Mutating a nanobody against a bacterial short-chain alcohol dehydrogenase-like protein

The surface covered on this short-chain alcohol dehydrogenase-like protein consisted mostly of loops and neighbouring helices, with basic side chains beside a small hydrophobic patch. The binder was a 125-residue nanobody that met it with all three CDR loops.

Target sequence: MDLSNVFSLDSKIALITGASKGIGYSIAEVFAAAGAKVVISSRKQDDLDQLAKILRNKGYEVTGIACNVGKLEDLQNLVEKTVEKYGTIDILVNNAAANPVFGPVHETSSDAFDKIMNVNLKAPFELMKLCLPYLRNSSNASVINISSVGGLSPEVGLGIYSVSKAALISMSKVFAKEWGDYKIRVNVICPGLIKTKFSEALWSNEKIMNSMMKMLPIKRVGEPEEIGIMALFLASNSASYTTGAVLTADGGFTI

Starting nanobody: QVQLVESGGGLVQTGGSLRLSCAASGRTGTIYGMGWFRQAPGKEREFVSSIYWIGGLTFYANSVKGRFTISRDNAKNTVYLQMNSLKAEDTAVYYCAAADLDEDSSVLGDDADYWGQGTQVTVSS

Predicted complex (target, then binder):
């Protein structure tokens, strides 16, 4: 058995949202290192251009396309430009998310509720639909939705963010069931506390970290690359029998 | 669109105090946090303090902990920075910043969506 190519993404086109920082950036770098041509997307083109240049200097094929995932017109443009550049889409990673609102759930405004649901749930739904024509033509189509352990077991204070991430898990299972006939796999990663700017309020607070360390079998915050490697498995042919799965990478927090 | 207007800057002696205010107006319903940054002449802008809009969790740069206090008035969409025991090194233009719930936005770093025009704080001996 030769294991040298089991995670190769050679010749695959990957589209990754929320890819300018943190988990999304790590997924993008891991996929590119595995041979994929990667479109990285976030709201700010200048940030994407700088990151694409850094990754291209490492010998990777990376293109940045700005998109506000909360705007359907931007999602349409994102898919259009990706296909114009690379001809298809084989792998979709929905990682863009609205910031969590830390506080009592009843203090969440109606506008914040709508924004959170629009970005965390509706945008993946719309982007998956827009990518369908290309995904169903791929020899190994894979959709990876980045949820959260909060979608499995909500934390006090994360409120509607946790609701949106639970809904994303459920929606992912619906798509996995229905898109099996198209040979499109749809899977979910639920990260725990990962060292990113997105989660800095948590991992930089000593009292919060001390409390969490008591609950964690693996007594540290996770690194973005630890999520990137799990995403690589799900994107690769090695995950050919994996669909509708909900994989945690949380140091054991939710057990 | 959100607009931020700072006030309360000025000239103060070392050891003195000032209170900065930042009023947010416009479409503020998706703002999740506000904060303060500062920029001294010839230096890069640096984080000072921030507060989450809901729940009130606060953060401070190490250089201001114990001397500065951030607070908010939700009814007025306003945040305040109480600056005590001011030092010459606190001299800077102070900028109010706000982060929307959109991806890649933060008031803990320099990724905020909205910025005010700044207010000058000068600490003299």
């Amino acid at each position: 058995m030769d294991l040298s190519n089991v995670f190769s993404l050679d010749s695959k086109i990957a589209l990754i949202t929320g890819a300018s920082k943190g988990i999304g950036y790590s997924i993008a770098e891991v996929f590119a290192a595995a041979g994929a041509k990667v479109v990285i997307s976030s709201r700010k083109q200048d940030d994407l251009d700088q990151l694409a240049k850094i990754l291209r200097n490492k010998g990777y094929e990376v293109t940045g396309i700005a998109c506000n995932v909360g705007k359907l017109e931007d999602l349409q443009n994102l898919v259009e430009k990706t296909v114009e550049k690379y001809g298809t889409i084989d792998i979709l990673v929905n990682n863009a998310a609205a910031n969590p609102v830390f506080g009592p759930v009843h203090e969440t405004s109606s506008d914040a509720f709508d924004k959170i649901m629009n970005v965390n749930l509706k945008a993946p739904f719309e982007l998956m639909k827009l990518c369908l024509p290309y995904l169903r033509n791929s020899s190994n189509a894979s959709v990876i939705n980045i949820s959260s352990v909060g979608g499995l077991s909500p934390e006090v204070g994360l409120g509607i963010y946790s609701v949106s991430k639970a809904a994303l898990i459920s929606m992912s299972k619906v798509f996995a069931k229905e898109w099996g006939d198209y040979k499109i796999r749809v899977n979910v990663i639920c990260p725990g506390l990962i060292k990113t700017k997105f989660s800095e309020a948590l991992w930089s607070n000593e009292k919060i970290m001390n409390s969490m360390m008591k609950m964690l079998p693996i007594k540290r915050v996770g690194e973005p690359e630890e999520i990137g490697i799990m995403a690589l498995f799900l994107a690769s042919n090695s995950a050919s029998y994996t669909t509708g799965a909900v994989l945690t990478a949380d140091g054991g927090f939710t057990i | 669109q959100v607009q931020l207007v700072e006030s309360g800057g000025g000239l103060v002696q070392t050891g003195g105090s000032l209170r900065l205010s930042c009023a947010a107006s416009g479409r503020t319903g998706t703002i999740y946090g506000m904060g303060w940054f500062r920029q001294a002449p010839g230096k890069e802008r640096e984080f000072v303090s921030s507060i989450y809009w809901i729940g009130g969790l606060t953060f401070y740069a190490n250089s201001v902990k114990g001397r500065f206090t951030i607070s908010r008035d939700n009814a007025k969409n306003t945040v305040y920075l109480q600056m005590n025991s001011l030092k010459a090194e606190d001299t800077a233009v102070y900028y109010c910043a706000a982060a929307d719930l959109d991806e890649d936005s933060s008031v803990l770093g320099d990724d905020a969506d909205y910025w005010g025009q700044g207010t000058q704080v000068t600490v003299s001996s």

All structures were computed, and every effect described came from a model's assessment of the predicted interface rather than from measurement. Numbering ran sequentially along each chain, not by an antibody scheme, and all mutations were in the binder.

1. The first trial changed L to F at position 57 in CDR2 and D to E at position 113 in CDR3. L57 had grazed target A201 and N205, and D113 had formed a salt bridge with target R43. The variant scored below the start, which remained the working design. It could not be placed reliably, so contacts offered no explanation.

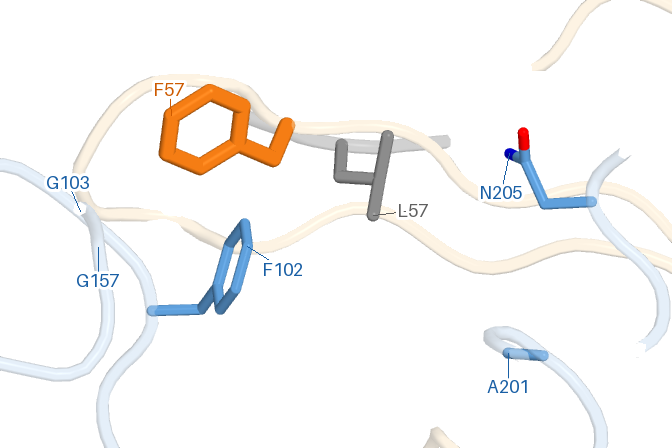
L to F at position 57 near target A201 and N205, with the old side chain gray, the new one orange and target residues blue. Throughout, dashed lines are the polar contacts of just the one model drawn; a bond that most other predictions lack is treated as absent in the text.

2. In CDR3, D to A at position 104 accompanied D to E at position 113. The aspartates had made a hydrogen bond to target S20 and a salt bridge to target R43, respectively. The pair was predicted to be severely damaging. No dependable pose emerged. Alanine could not supply that side-chain hydrogen bond, though the longer acid at 113 may also have contributed.

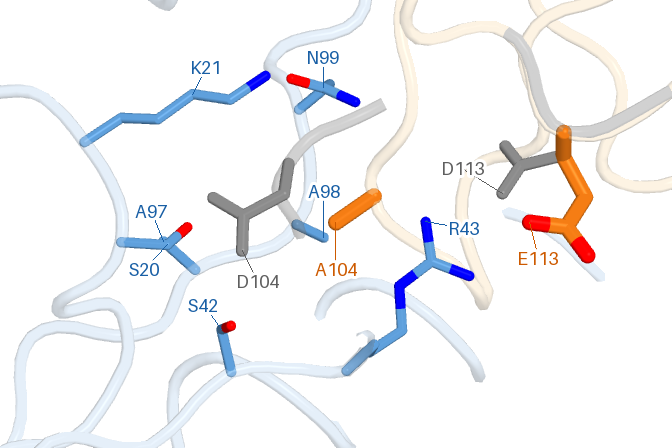
D to A at position 104 and D to E at position 113, laid onto the earlier pose near target S20 and R43.

3. This trial combined W to L at position 53 in CDR2 with L to Y at position 101 and L to R at position 108 in CDR3. W53 had lacked a steady contact, and L108 had rested against target E200. L101 had sat among target N99, V101, A112, K115 and I116, with a backbone hydrogen bond to N99. The variant scored above the start and became the working design. Y101 kept that bond and the contacts with target V101, A112 and I116, while L53 stayed uninvolved and R108 only brushed target E200. Binder Y32 and Y52 gained contact with target V101, and the G55 backbone bonded to target E107, although losses included the salt bridge from binder D100 to target K115. An aromatic ring plausibly suited the hydrophobic patch, but its effect was not isolated.

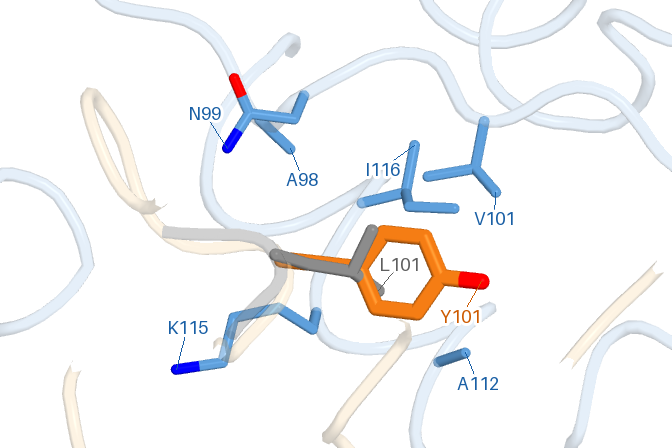
L to Y at position 101 among target N99, V101, A112, K115 and I116.

4. The mutations were F to V at position 59, E to L at position 103 and G to E at position 109. F59 in CDR2 had leaned on target A201. In CDR3, E103 had touched target A96 and bonded through its backbone to target R43, while G109 had skimmed target K197. The result scored far below the working design. Its placement was uncertain, leaving a lost ring, a lost charge and a less flexible loop as possible causes.

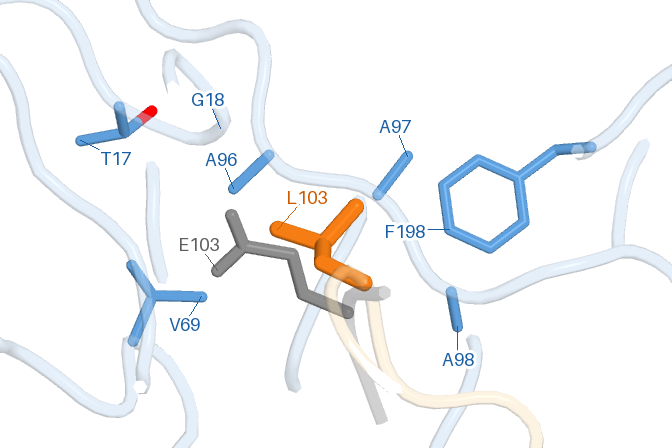
E to L at position 103 near target G18, A96 and A97.

5. Two CDR2 neighbours changed, L to I at position 53 and I to R at position 54. L53 had made no lasting contact, whereas I54 had lain against target G103 and E107. The pair was predicted to be advantageous and was carried forward. R54 hydrogen-bonded to the backbone of target V101, G103, P104 and G157 and lay along G103, P104, E107 and T108, while I53 only grazed target E107. Binder Y32 gained a hydrogen bond to target N99 as binder Y101 and D102 lost theirs, and F59 left target A201. Arginine was the likelier contributor, since its long side chain could donate hydrogen bonds to several backbone carbonyls at once.

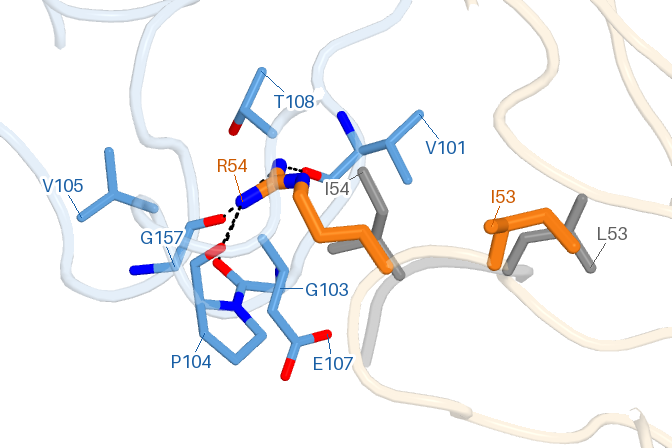
I to R at position 54 and L to I at position 53 beside target V101, G103, P104, E107 and G157.

6. Next came T to I at position 30 in CDR1, with D to Q at position 102 and D to G at position 111 in CDR3. T30 had touched target D111 and K115. Salt bridges had linked binder D102 to target R43 and K115, and binder D111 to target K21 and K197. The combination was predicted to be strongly damaging. It gave no reliable pose, and removing two acids facing basic residues was one tentative explanation.

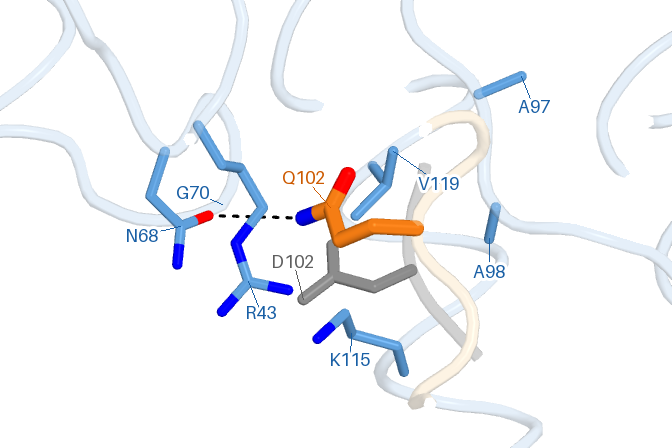
D to Q at position 102 near target R43, N68 and K115.

7. T to I at position 30 and D to Q at position 102 returned, now with I to T at position 31. T30 and D102 had the contacts just described, and I31 had no steady partner. The set was predicted to be tolerated, scoring about level with the working design, and was not kept. I30 still touched target D111 and K115, Q102 hydrogen-bonded to target R43 and N68, and binder R27 gained a salt bridge to target D111. These new bonds may have offset the lost salt bridges.

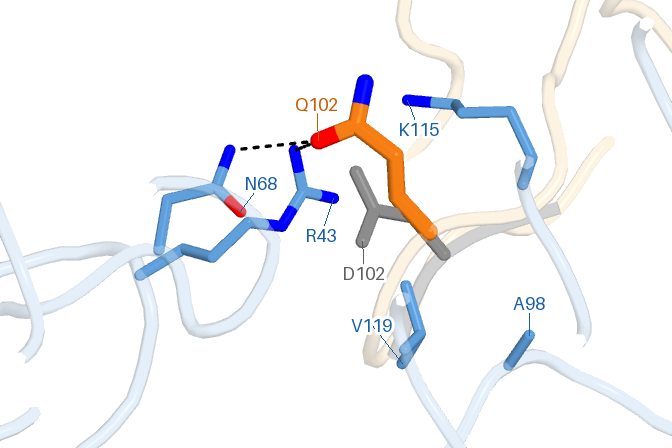
D to Q at position 102 with target R43, N68, A98, K115 and V119.

8. CDR2 received Y to L at position 52, I to T at position 53 and G to L at position 55. Y52 had contacted target V101, I53 had brushed target E107, and the G55 backbone had bonded to that same glutamate. The variant scored far below the working design. No trustworthy complex formed, perhaps because the ring was lost or the turn needed glycine.

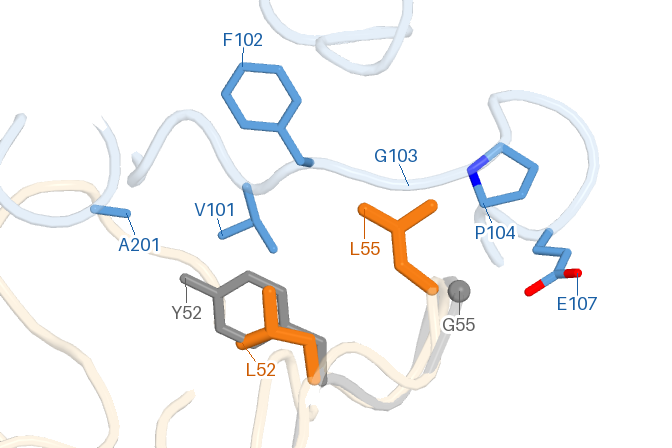
G to L at position 55 and Y to L at position 52, laid onto the earlier pose near target V101 and E107.

9. T to I at position 30 was paired with D to G at position 111. The threonine had met target D111 and K115, and the aspartate had bridged target K21 and K197. This was predicted to be damaging. I30 retained only target D111, and G111 just reached target K44. Lost charge pairing and poorer CDR1 packing were both possible costs.

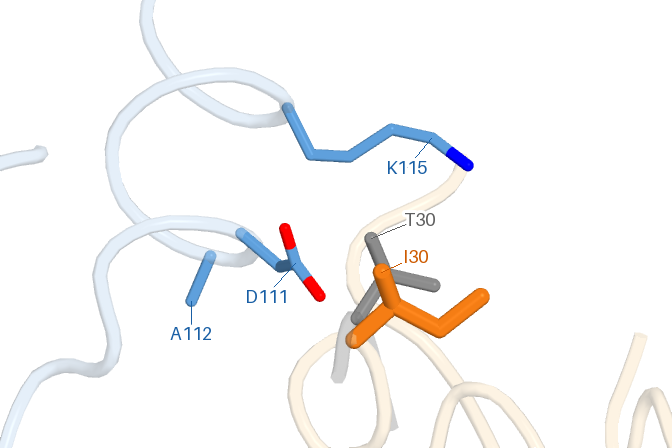
T to I at position 30 beside target D111, A112 and K115.

10. This trial made G to T at position 55, S to N at position 105 and D to L at position 111. The G55 and S105 backbones had bonded to target E107 and N99, respectively, and binder D111 had paired with target K21 and K197. Together the mutations were predicted to be very damaging. The pose was unresolved, but larger side chains may have disturbed both backbone bonds.

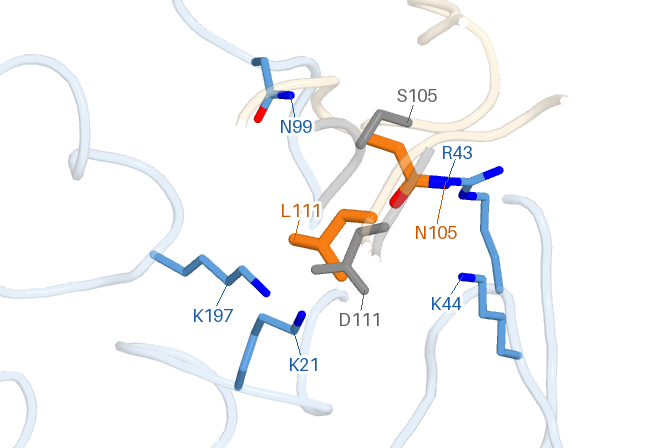
D to L at position 111 and S to N at position 105, laid onto the earlier pose near target K21, N99 and K197.

11. G to P at position 29 joined R to K at position 54 and G to L at position 55. The glycine backbones had bonded to target S109 and E107, respectively, and R54 had held the target backbone around G103. The variant scored far below the working design and had no convincing placement. Proline lacks a backbone NH, lysine offers fewer hydrogen bonds than arginine, and leucine could have strained the turn, so any of them might have been responsible.

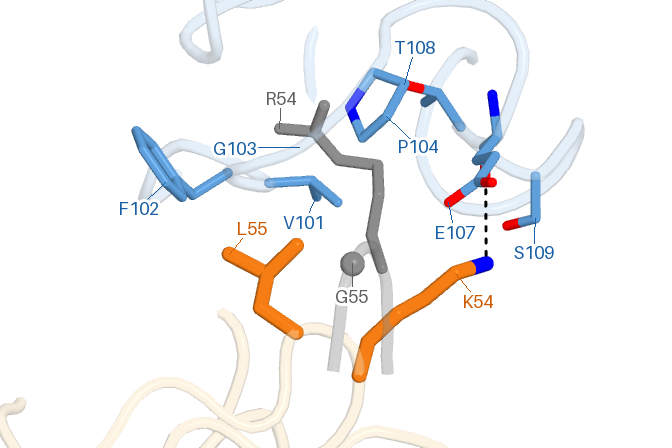
R to K at position 54 and G to L at position 55 near target G103, P104 and E107.

12. CDR3 took S to Y at position 105 and D to Y at position 110. The S105 backbone had bonded to target N99, and D110 had lightly touched target K197. The predicted damage was large. Contacts could not be assigned, though the bulky rings may have crowded the loop.

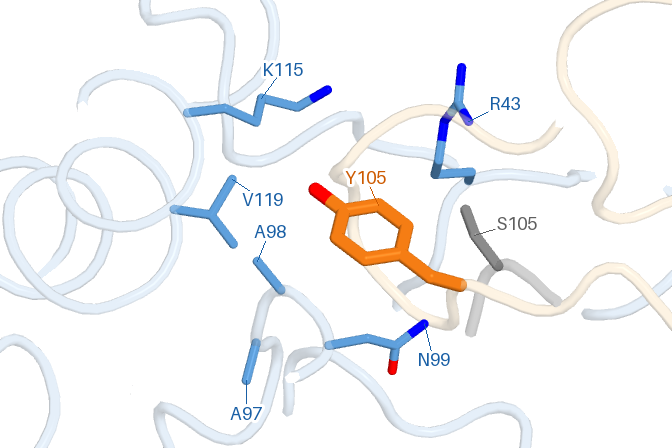
S to Y at position 105 near target R43, A98 and N99.

13. I to T at position 31, D to Q at position 102 and D to G at position 111 were combined. I31 had lacked a steady contact, D102 had bridged target R43 and K115, and binder D111 had bridged target K21 and K197. The variant scored above the working design and replaced it. T31 had no steady partner, Q102 rested against target R43 and K115, G111 grazed target R43, and binder Y32 lost its packing against target N99. These contacts did not explain the gain. Trial 6 had removed the same acids, so charge loss alone could not account for that result. The two variants differed only at positions 30 and 31, suggesting that CDR1 shaped the outcome.

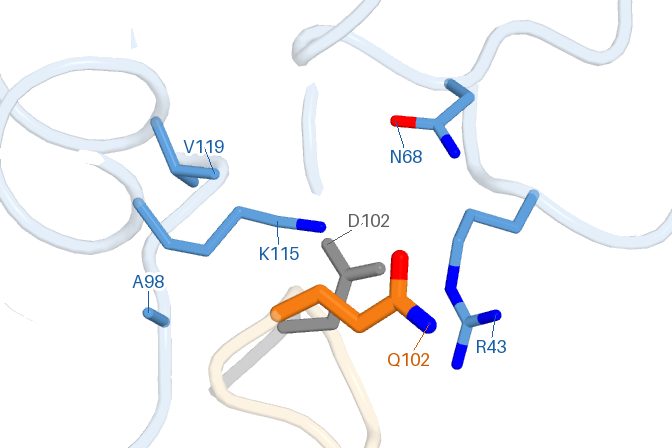
D to Q at position 102 among target R43, N68 and K115.

14. The next mutations were D to N at position 104 and S to R at position 106. D104 had hydrogen-bonded to target S20 and formed a salt bridge with target K21, while S106 had skimmed target N99. The pair scored far below the working design. No pose was dependable, but a more positive loop plausibly suited this basic surface poorly.

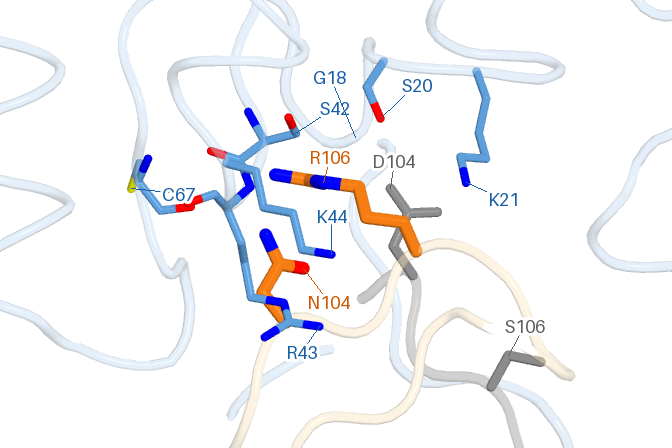
D to N at position 104 and S to R at position 106, laid onto the earlier pose near target S20, K21 and R43.

15. G to S at position 55 was tested with S to R at position 106. The G55 backbone had bonded to target E107, and S106 had made slight contact with target N99. This was predicted to be highly damaging, with no settled pose. Both positions had been altered in earlier poor variants, so neither could be singled out.

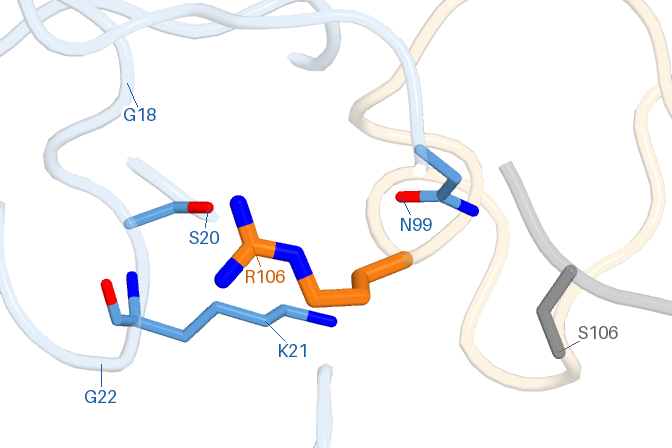
S to R at position 106, laid onto the earlier pose near target S20, K21 and N99.

16. E to D at position 103 accompanied S to G at position 105. E103 had lain against target S42 and A96 with a backbone bond to target R43, and the S105 backbone had bonded to target N99. The variant scored far below the working design and could not be positioned reliably. Because charge was preserved, side-chain reach or loop shape probably mattered.

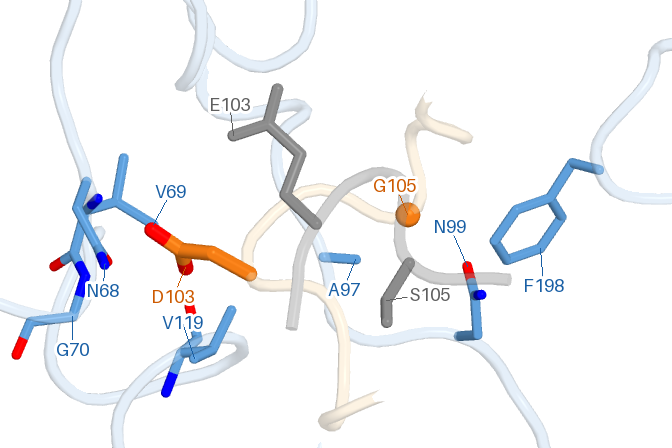
E to D at position 103 and S to G at position 105, laid onto the earlier pose near target N68, A97 and N99.

The best design came from trial 13. It scored far above the start, with a moderately confident predicted interface, and its new residues were T31, I53, R54, Y101, Q102, R108 and G111.

Final nanobody: QVQLVESGGGLVQTGGSLRLSCAASGRTGTTYGMGWFRQAPGKEREFVSSIYIRGGLTFYANSVKGRFTISRDNAKNTVYLQMNSLKAEDTAVYYCAAADYQEDSSVRGDGADYWGQGTQVTVSS

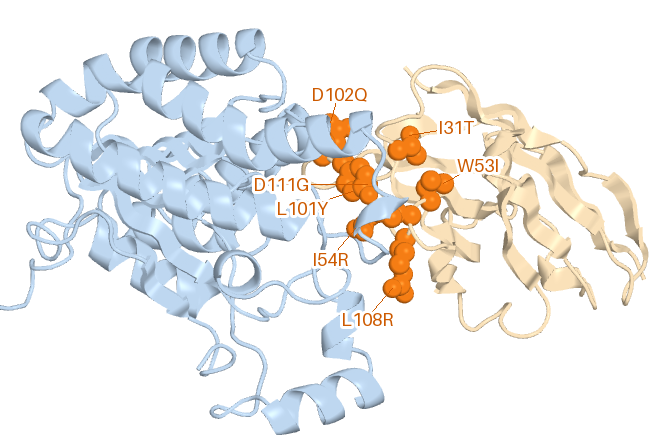
The whole final complex, with the target pale blue, the binder pale orange and side chains that differ from the start as orange spheres.

The predictions favored arginine at binder position 54 to engage the target's loop backbone, and aromatic residues at 32, 52 and 101 around target V101. They favored keeping binder E103, D104 and D113 facing the basic region around target K21 and R43, whereas the acids at 102 and 111 were dispensable with threonine at both 30 and 31. Small binder residues G29, G55 and S105 supplied backbone hydrogen bonds. The changes to avoid were replacing G55 or S105, introducing arginine at 106, and altering the three retained acids, even by swapping one acid for another. Because every trial combined mutations, each preference for a single position remained an inference.